Engineer: The target is a RuvC-like resolvase from Caudoviricetes.

Target sequence: MPRILAIDPSLTSTGIARIDRDATGNRWSADLYCIKSKPNGNTMQATHRRIAAILHEVRKELDRMPQAVAMEAPAFASNSGSAMSRSWLWGRIYDAAAGLGVPIYVVTTNQRMKYATGKGNTGKDGVLAAAIHQWPDVGIKGNDEADALIVGAVTCRAIGLPIDTWPAGHYPFLDKVQHS

Starting minibinder: MRRRFEATVSPVALRDPRGRVRSVVVRVRLALEEDGEVVRTMLFRIEYPGPDRERARAEALREALEEARR

This is the structural model for those sequences.
């Protein structure tokens, strides 16, 4: 059964969606959770340990040998003091996934939002509401799980194995999703 | 620490253009609880041919629980 691992990197709450999608049948499943992390100091050594702990949990998912990995593209800029650390985490996760030798799909924030809502610049609540509407039994409690699942859903459709019913107007970008 | 799954099981009939039930799609949500808090959610969408909602519901729950325990 094809497995897609979707990762939405975040220092505080990395979203994980492990999606198993039957190649020939109608069955799919998704395992959703977040890797929680708190700051443990303000030194580079503390940041390194924090990132390493998050990466340790991600490697457990990579050890399950997904057939494809999906990641949200790194956000440039914020005026946040943690921008370097977020890029560092993202790069470490990408490197670990690349070590598997499977395709890595990189879904931009605008692609994720367009996929969920039909618009490229909607707010967090619009994306969450769209996810709840698409998967009403999910009990999605927050944006982190929703974002990971949507990134995974884009990737499932890009490989020909969709898990949603969104219309074609939601994914005009599909053939342009970056992948390795 | 005590772990358990809380389950929500939602069967939905899919109909052909003539209105006959072609299959039953069962959506299952399993919430893994640790000490009363939900720490993980598993979703399943499984389609069963034929019109038997109660059989589809029961089978989907069984498959979801079995998968969750791996």
């Amino acid at each position: 059964m094809p497995r897609i691992l979707a990762i939405d990197p975040s220092l505080t709450s990395t979203g994980i969606a492990r999606i198993d999608r039957d190649a020939t049948g109608n069955r799919w499943s998704a395992d959703l959770y977040c890797i929680k992390s708190k700051p443990n100091g303000n030194t580079m050594q503390a940041t390194h340990r924090r990132i390493a702990a998050i990466l340790h949990e991600v490697r457990k998912e990579l050890d399950r040998m997904p057939q494809a990995v999906a990641m949200e593209a790194p956000a440039f800029a914020s005026n946040s003091g943690s921008a370097m650390s977020r890029s560092w985490l993202w790069g470490r996760i990408y490197d670990a996934a690349a070590g598997l030798g499977v395709p890595i799909y990189v879904v931009t924030t605008n692609q994720r939002m367009k996929y969920a809502t039909g618009k490229g610049n909607t707010g967090k609540d619009g994306v969450l509401a769209a996810a709840i509407h698409q998967w009403p039994d999910v009990g999605i409690k927050g944006n982190d799980e929703a974002d990971a699942l949507i990134v995974g859903a884009v990737t499932c459709r890009a490989i020909g194995l969709p898990i949603d019913t969104w219309p074609a107007g939601h994914y005009p970008f599909l053939d342009k999703v970056q992948h390795s | 620490m005590r772990r358990r799954f809380e389950a929500t099981v939602s069967p939905v009939a899919l109909r052909d253009p003539r209105g006959r039930v072609r299959s039953v799609v069962v959506r299952v949500r399993l919430a893994l609880e640790e000490d009363g808090e939900v720490v993980r959610t598993m979703l399943f969408r499984i389609e069963y041919p034929g019109p038997d909602r109660e059989r589809a519901r029961a089978e989907a729950l069984r498959e979801a629980l079995e998968e969750a325990r791996r």

Analyst: Every structure here, and every rise, fall or lack of change in binding, is computed rather than measured.

Engineer: Would swapping R to D at position 29 make binding weaker than in the starting design, or stronger?

Analyst: Weaker, by prediction. In the binder's second strand, R29 lies against target D137, V138 and G139 and hydrogen bonds to the V138 backbone. The D29 variant has no reliable modelled pose. A short acid probably lacks the reach and is repelled by D137.

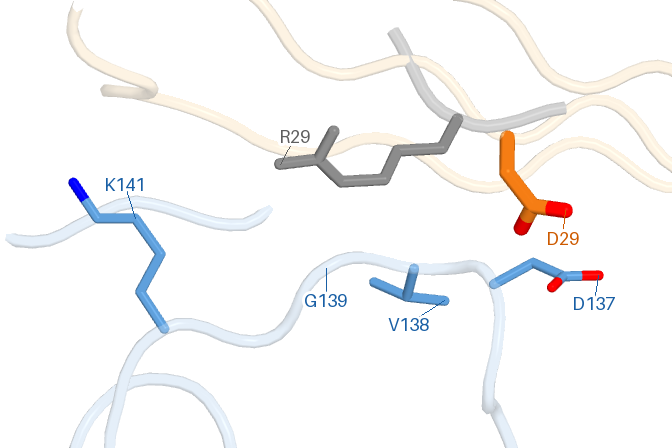
R to D at position 29, with the old side chain gray, the new one orange, and target D137, V138, G139 and K141 blue. Throughout, dashed lines are the polar contacts of just the one model drawn; the discussion ignores those that don't recur across predictions.

Engineer: Up, down or flat: binding after R to Y at position 40?

Analyst: Down, in the prediction. R40, in the binder's third strand, forms a salt bridge with target D31 and rests against Y33, despite the nearby positive charges of target R18 and R64. The variant cannot be placed with confidence, perhaps because tyrosine cannot replace that bridge.

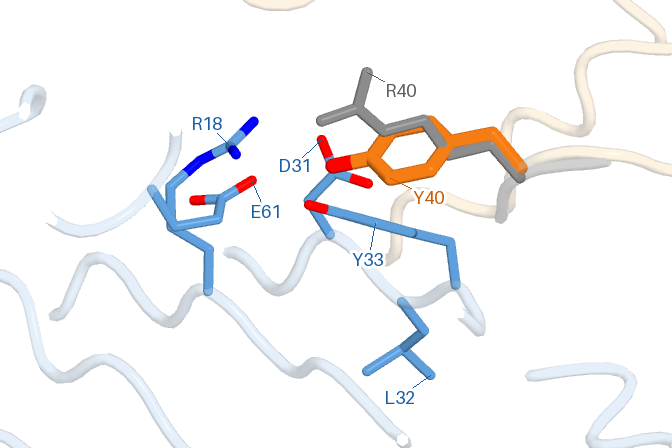
R to Y at position 40, laid onto the earlier pose beside target R18, D31 and Y33.

Engineer: What's the binding verdict on R to Q at position 45?

Analyst: Favorable: much stronger predicted binding, making this the incumbent. Q45 keeps the third strand's backbone pairing and packing with target W28, but drops a hydrogen bond to the target's N26 backbone. Binder F44 shifts from target S29 to R27, and binder E67 gains a hydrogen bond to S29. The smaller, neutral residue may let its neighbors settle better.

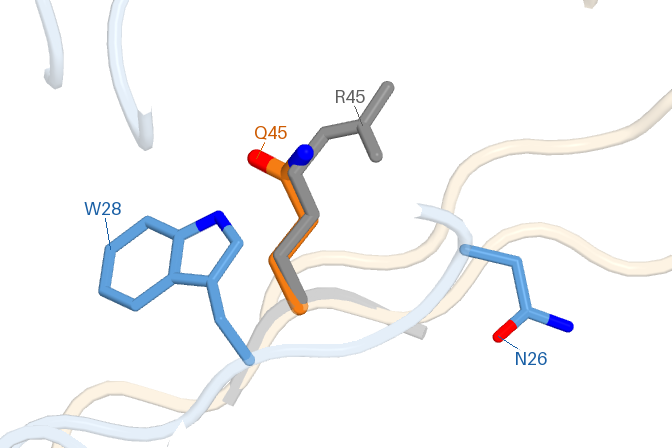
R to Q at position 45, with target N26 and W28.

Engineer: Take R to K at position 27, V to A at 39, Q to N at 45 and E to D at 67. Claim: this variant binds better than the incumbent. Agree or disagree?

Analyst: Disagree; it is predicted to bind far worse. Binder position 27 loses its salt bridge to target D137. On the binder's helix, the shorter D67 loses the bridge to target R27 and the hydrogen bond to S29. Binder N45 still pairs with target W28, and position 39 only grazes target Y33 either way. The lost bridges may matter, but no swap is isolated.

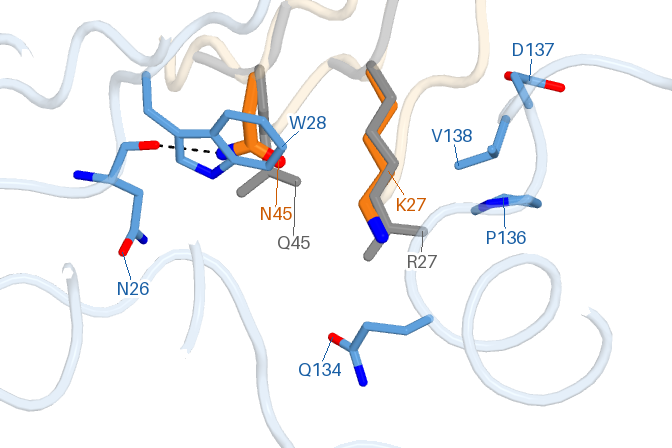
Q to N at position 45 and R to K at position 27, with target N26, W28, Q134 and D137.

Engineer: Does the variant with L to F at position 43 bind less well than the incumbent?

Analyst: Yes, less well, as modelled. Binder L43, midway along the third strand, nestles against target W28, L32 and V138. The ring keeps the backbone bond to target A30 but trades L32 for D137. Binder R29 also loses its hydrogen bond and E67 its salt bridge, so the bulk may unsettle this particular design.

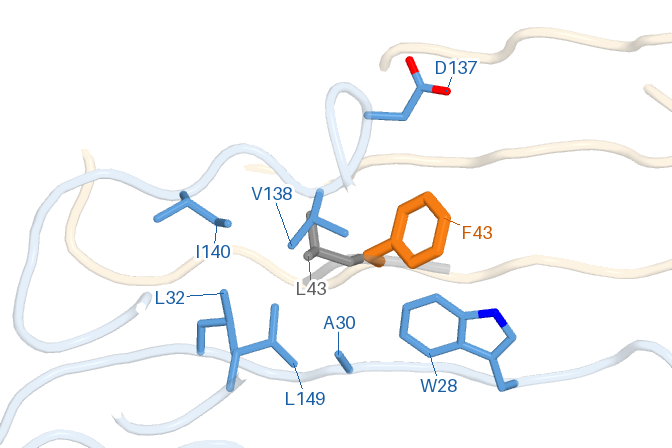
L to F at position 43, with target W28, A30, L32, D137 and V138.

Engineer: Quick check on E to Q at position 63: gain, loss or wash?

Analyst: A large predicted loss. E63, on the binder's helix, forms a salt bridge with target R27, which Q63 hardly contacts. The two side chains are similar in size, so the negative charge is probably what counts.

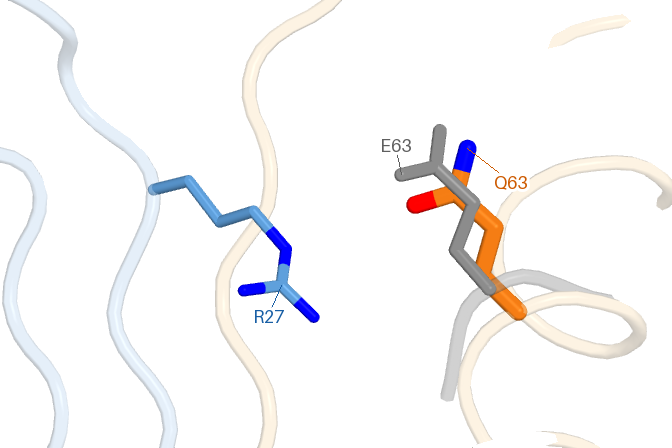
E to Q at position 63, with target R27.

Engineer: Would F to Y at position 44 give weaker binding than the incumbent, or stronger?

Analyst: Much weaker, the prediction says. Binder F44 leans on target R27. Y44 keeps that contact, adds a hydrogen bond to it and touches target S29, so the contacts don't explain the drop.

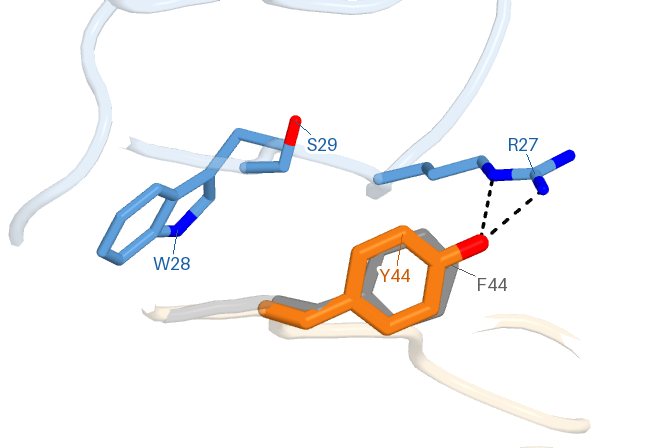
F to Y at position 44, with target R27, W28 and S29.

Engineer: Up, down or flat after R to F at position 40, Q to N at 45, E to A at 67 and R to Q at 70?

Analyst: Far down, as computed, with no dependable pose. The swaps remove the charges that link binder R40 to target D31 and binder E67 to target R27. That is a plausible cause, though the blame cannot be divided among four swaps.

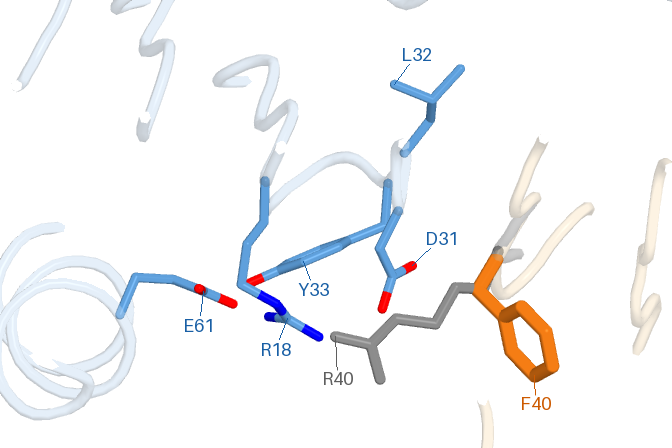
R to F at position 40, laid onto the earlier pose beside target D31, Y33 and E61.

Engineer: What's the verdict on M to F at position 42?

Analyst: Favorable: stronger expected binding, and F42 joins the incumbent. Binder M42 only brushes target A30 and D31, whereas the ring lies against S29 and D31. A broad, rigid side chain seems to cover this strand better, even though binder E67 loses its contact with target S29.

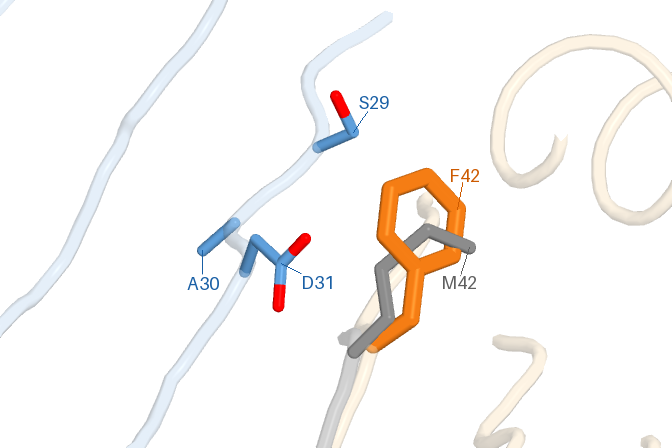
M to F at position 42, with target S29, A30 and D31.

Engineer: Claim: R to H at position 29 improves on the incumbent. Agree or disagree?

Analyst: Disagree; modelled binding is worse. Binder H29 hydrogen bonds to the backbone of target D137 and V138 but no longer reaches G139. As with aspartate, arginine's length or positive charge may be what is missing.

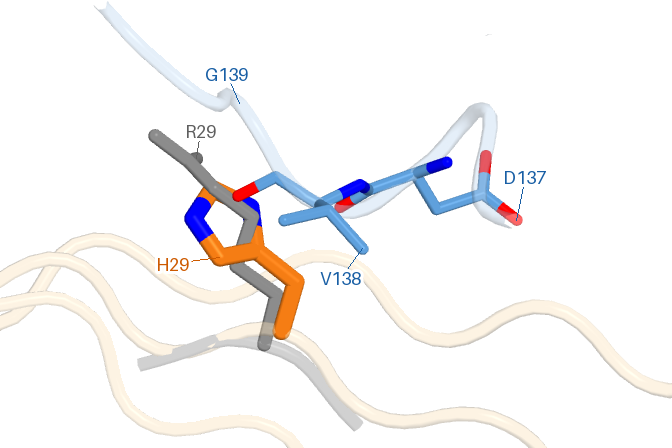
R to H at position 29, with target D137, V138 and G139.

Engineer: Does the variant with R to Q at position 40 bind less well?

Analyst: Yes, far less well by prediction, and its placement is uncertain. Glutamine can hydrogen bond but cannot reproduce binder R40's salt bridge to target D31, which suggests that polarity alone is not enough.

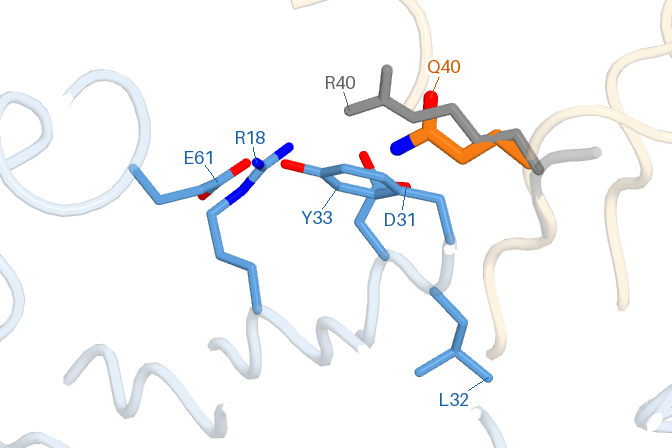
R to Q at position 40, laid onto the earlier pose beside target R18, D31 and Y33.

Engineer: S to D at position 10: gain, loss or wash?

Analyst: A large computed loss. S10, in the binder's first strand, hydrogen bonds to target D137. No trustworthy pose emerges with D10, likely because the swap sets one acid against another.

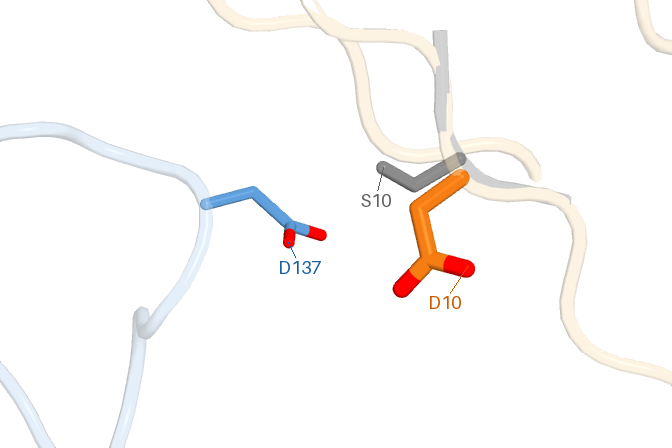
S to D at position 10, laid onto the earlier pose beside target D137.

Engineer: Now S to K at position 10, A to P at 13, R to M at 27 and L to F at 43. Weaker than the incumbent, or stronger?

Analyst: Stronger, as predicted, and all four carry forward. Binder K10 forms a salt bridge with target D137 in place of serine's hydrogen bond. Binder M27 rests on D137, where the incumbent's arginine only skims the surface, and P13, like alanine, makes no lasting contact. Binder F43 again trades target L32 for D137. Elsewhere, binder V38 meets target K141, and binder R40 adds a bridge to target E61. No single swap earns the credit, and since F43 hurts on its own in an earlier design, it may be either helping or merely tolerated.

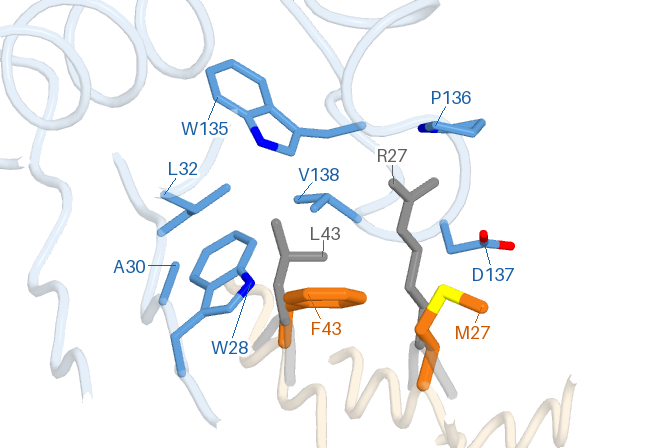
L to F at position 43 and R to M at position 27, with target W28, L32, D137 and V138.

Engineer: Up, down or flat after I to R at position 46?

Analyst: Sharply down, in the prediction. Binder I46 sits against target R27 from the third strand. Arginine would bring two positive charges together, which may be why the variant has no convincing pose.

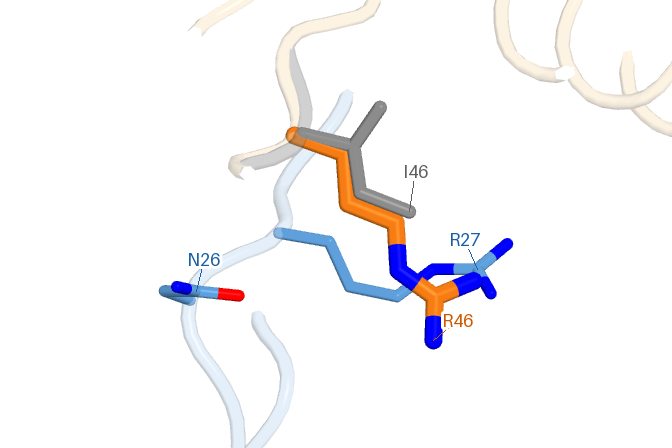
I to R at position 46, laid onto the earlier pose beside target N26 and R27.

Engineer: What's the verdict on R to M at position 40?

Analyst: Unfavorable: much weaker predicted binding, without a reliable pose. Binder R40 now bridges both target D31 and E61. Methionine is long but uncharged, and charge appears to be what every replacement here lacks.

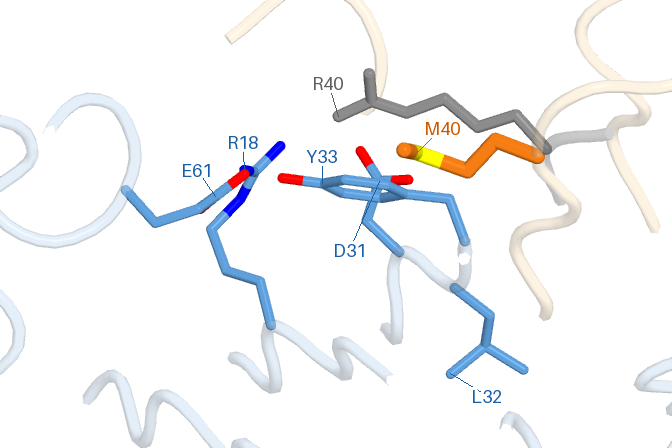
R to M at position 40, laid onto the earlier pose beside target D31, Y33 and E61.

Engineer: Claim: E to W at position 67 makes a better binder than the incumbent. Agree or disagree?

Analyst: Disagree; it is expected to bind far worse. Binder W67 spreads over target R18, D20 and S29 through D31, with hydrogen bonds to D20 and S29. However, the salt bridge to target R27 goes, as does binder R29's bond to target V138. The wider contact apparently cannot make up for them.

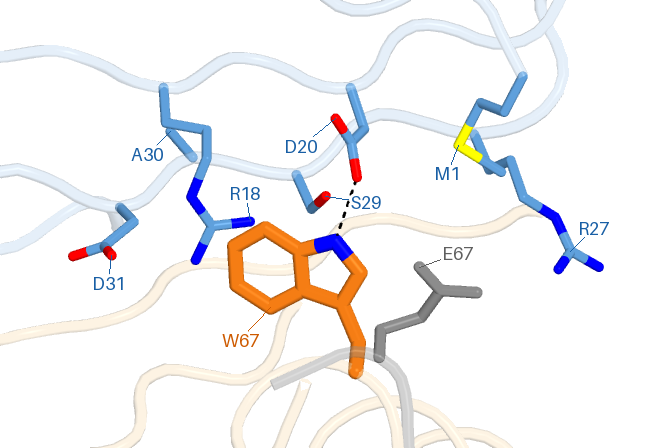
E to W at position 67, with target R18, D20, R27, S29 and D31.

Engineer: Does the variant with K to R at position 10 bind less well?

Analyst: No, about as well, as modelled, so the incumbent keeps K10. Both side chains form a salt bridge with target D137, suggesting that either positive residue serves.

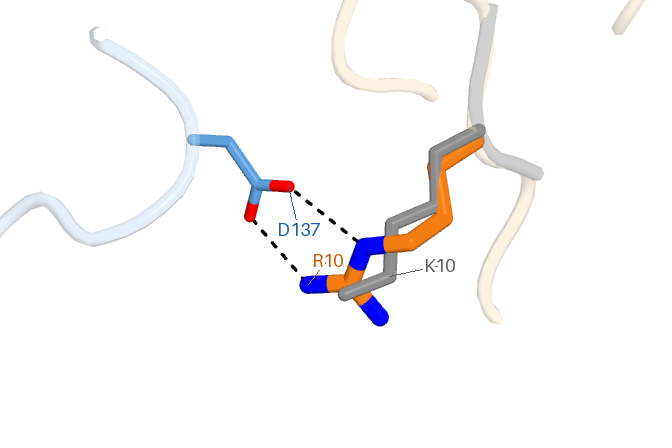
K to R at position 10, with target D137.

Engineer: E to V at position 47: gain, loss or wash?

Analyst: A predicted wash, and E47 stays. This binder position pairs with target N26 through its backbone, which valine also does. That probably explains why the swap matters little.

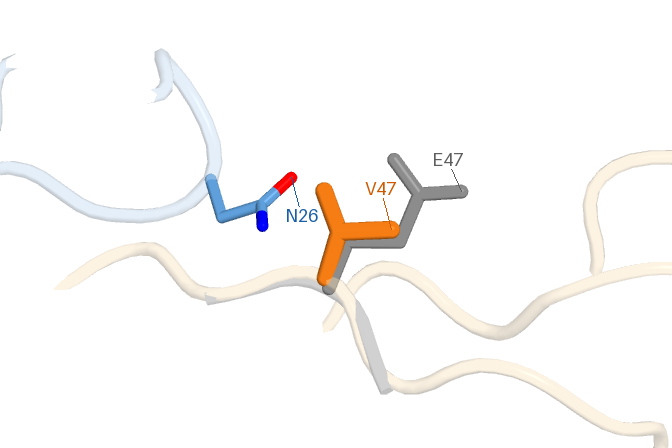
E to V at position 47, with target N26.

Engineer: Which design comes out best overall?

Analyst: The incumbent, carrying K10, P13, M27, F42, F43 and Q45. It is predicted to bind far better than the start, with a confidently modelled interface.

Final sequence: MRRRFEATVKPVPLRDPRGRVRSVVVMVRLALEEDGEVVRTFFFQIEYPGPDRERARAEALREALEEARR

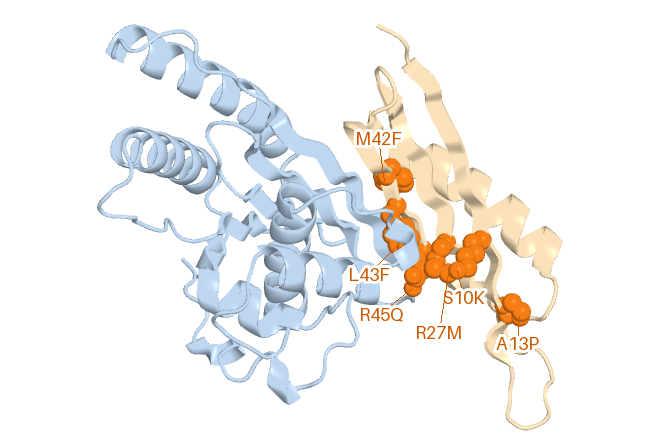
The final complex, with the target pale blue, the binder pale orange and side chains that differ from the start as orange spheres.

Engineer: What does this target want from a binder?

Analyst: The predictions favor a strand that pairs with the target's backbone, joining binder positions 41, 43, 45 and 47 to target L32, A30, W28 and N26. Along it, they prefer phenylalanine at 42 and glutamine at 45. Position 43 packs a hydrophobic side chain against target W28 and V138, though phenylalanine has no demonstrated edge over leucine.

Around that strand, they favor complementary charge. Binder position 40 wants arginine facing target D31 and E61. The target's D137 to G139 stretch suits lysine or arginine at binder position 10 and arginine at 29. Target R27 is best met by binder glutamates at 63 and 67, with nonpolar F44 and I46 alongside.

In the binder, the predictions argue against acids at 10 or 29, uncharged residues at 40, arginine at 46, tyrosine at 44, and giving up either of those glutamates, even for a side chain that touches more of the target.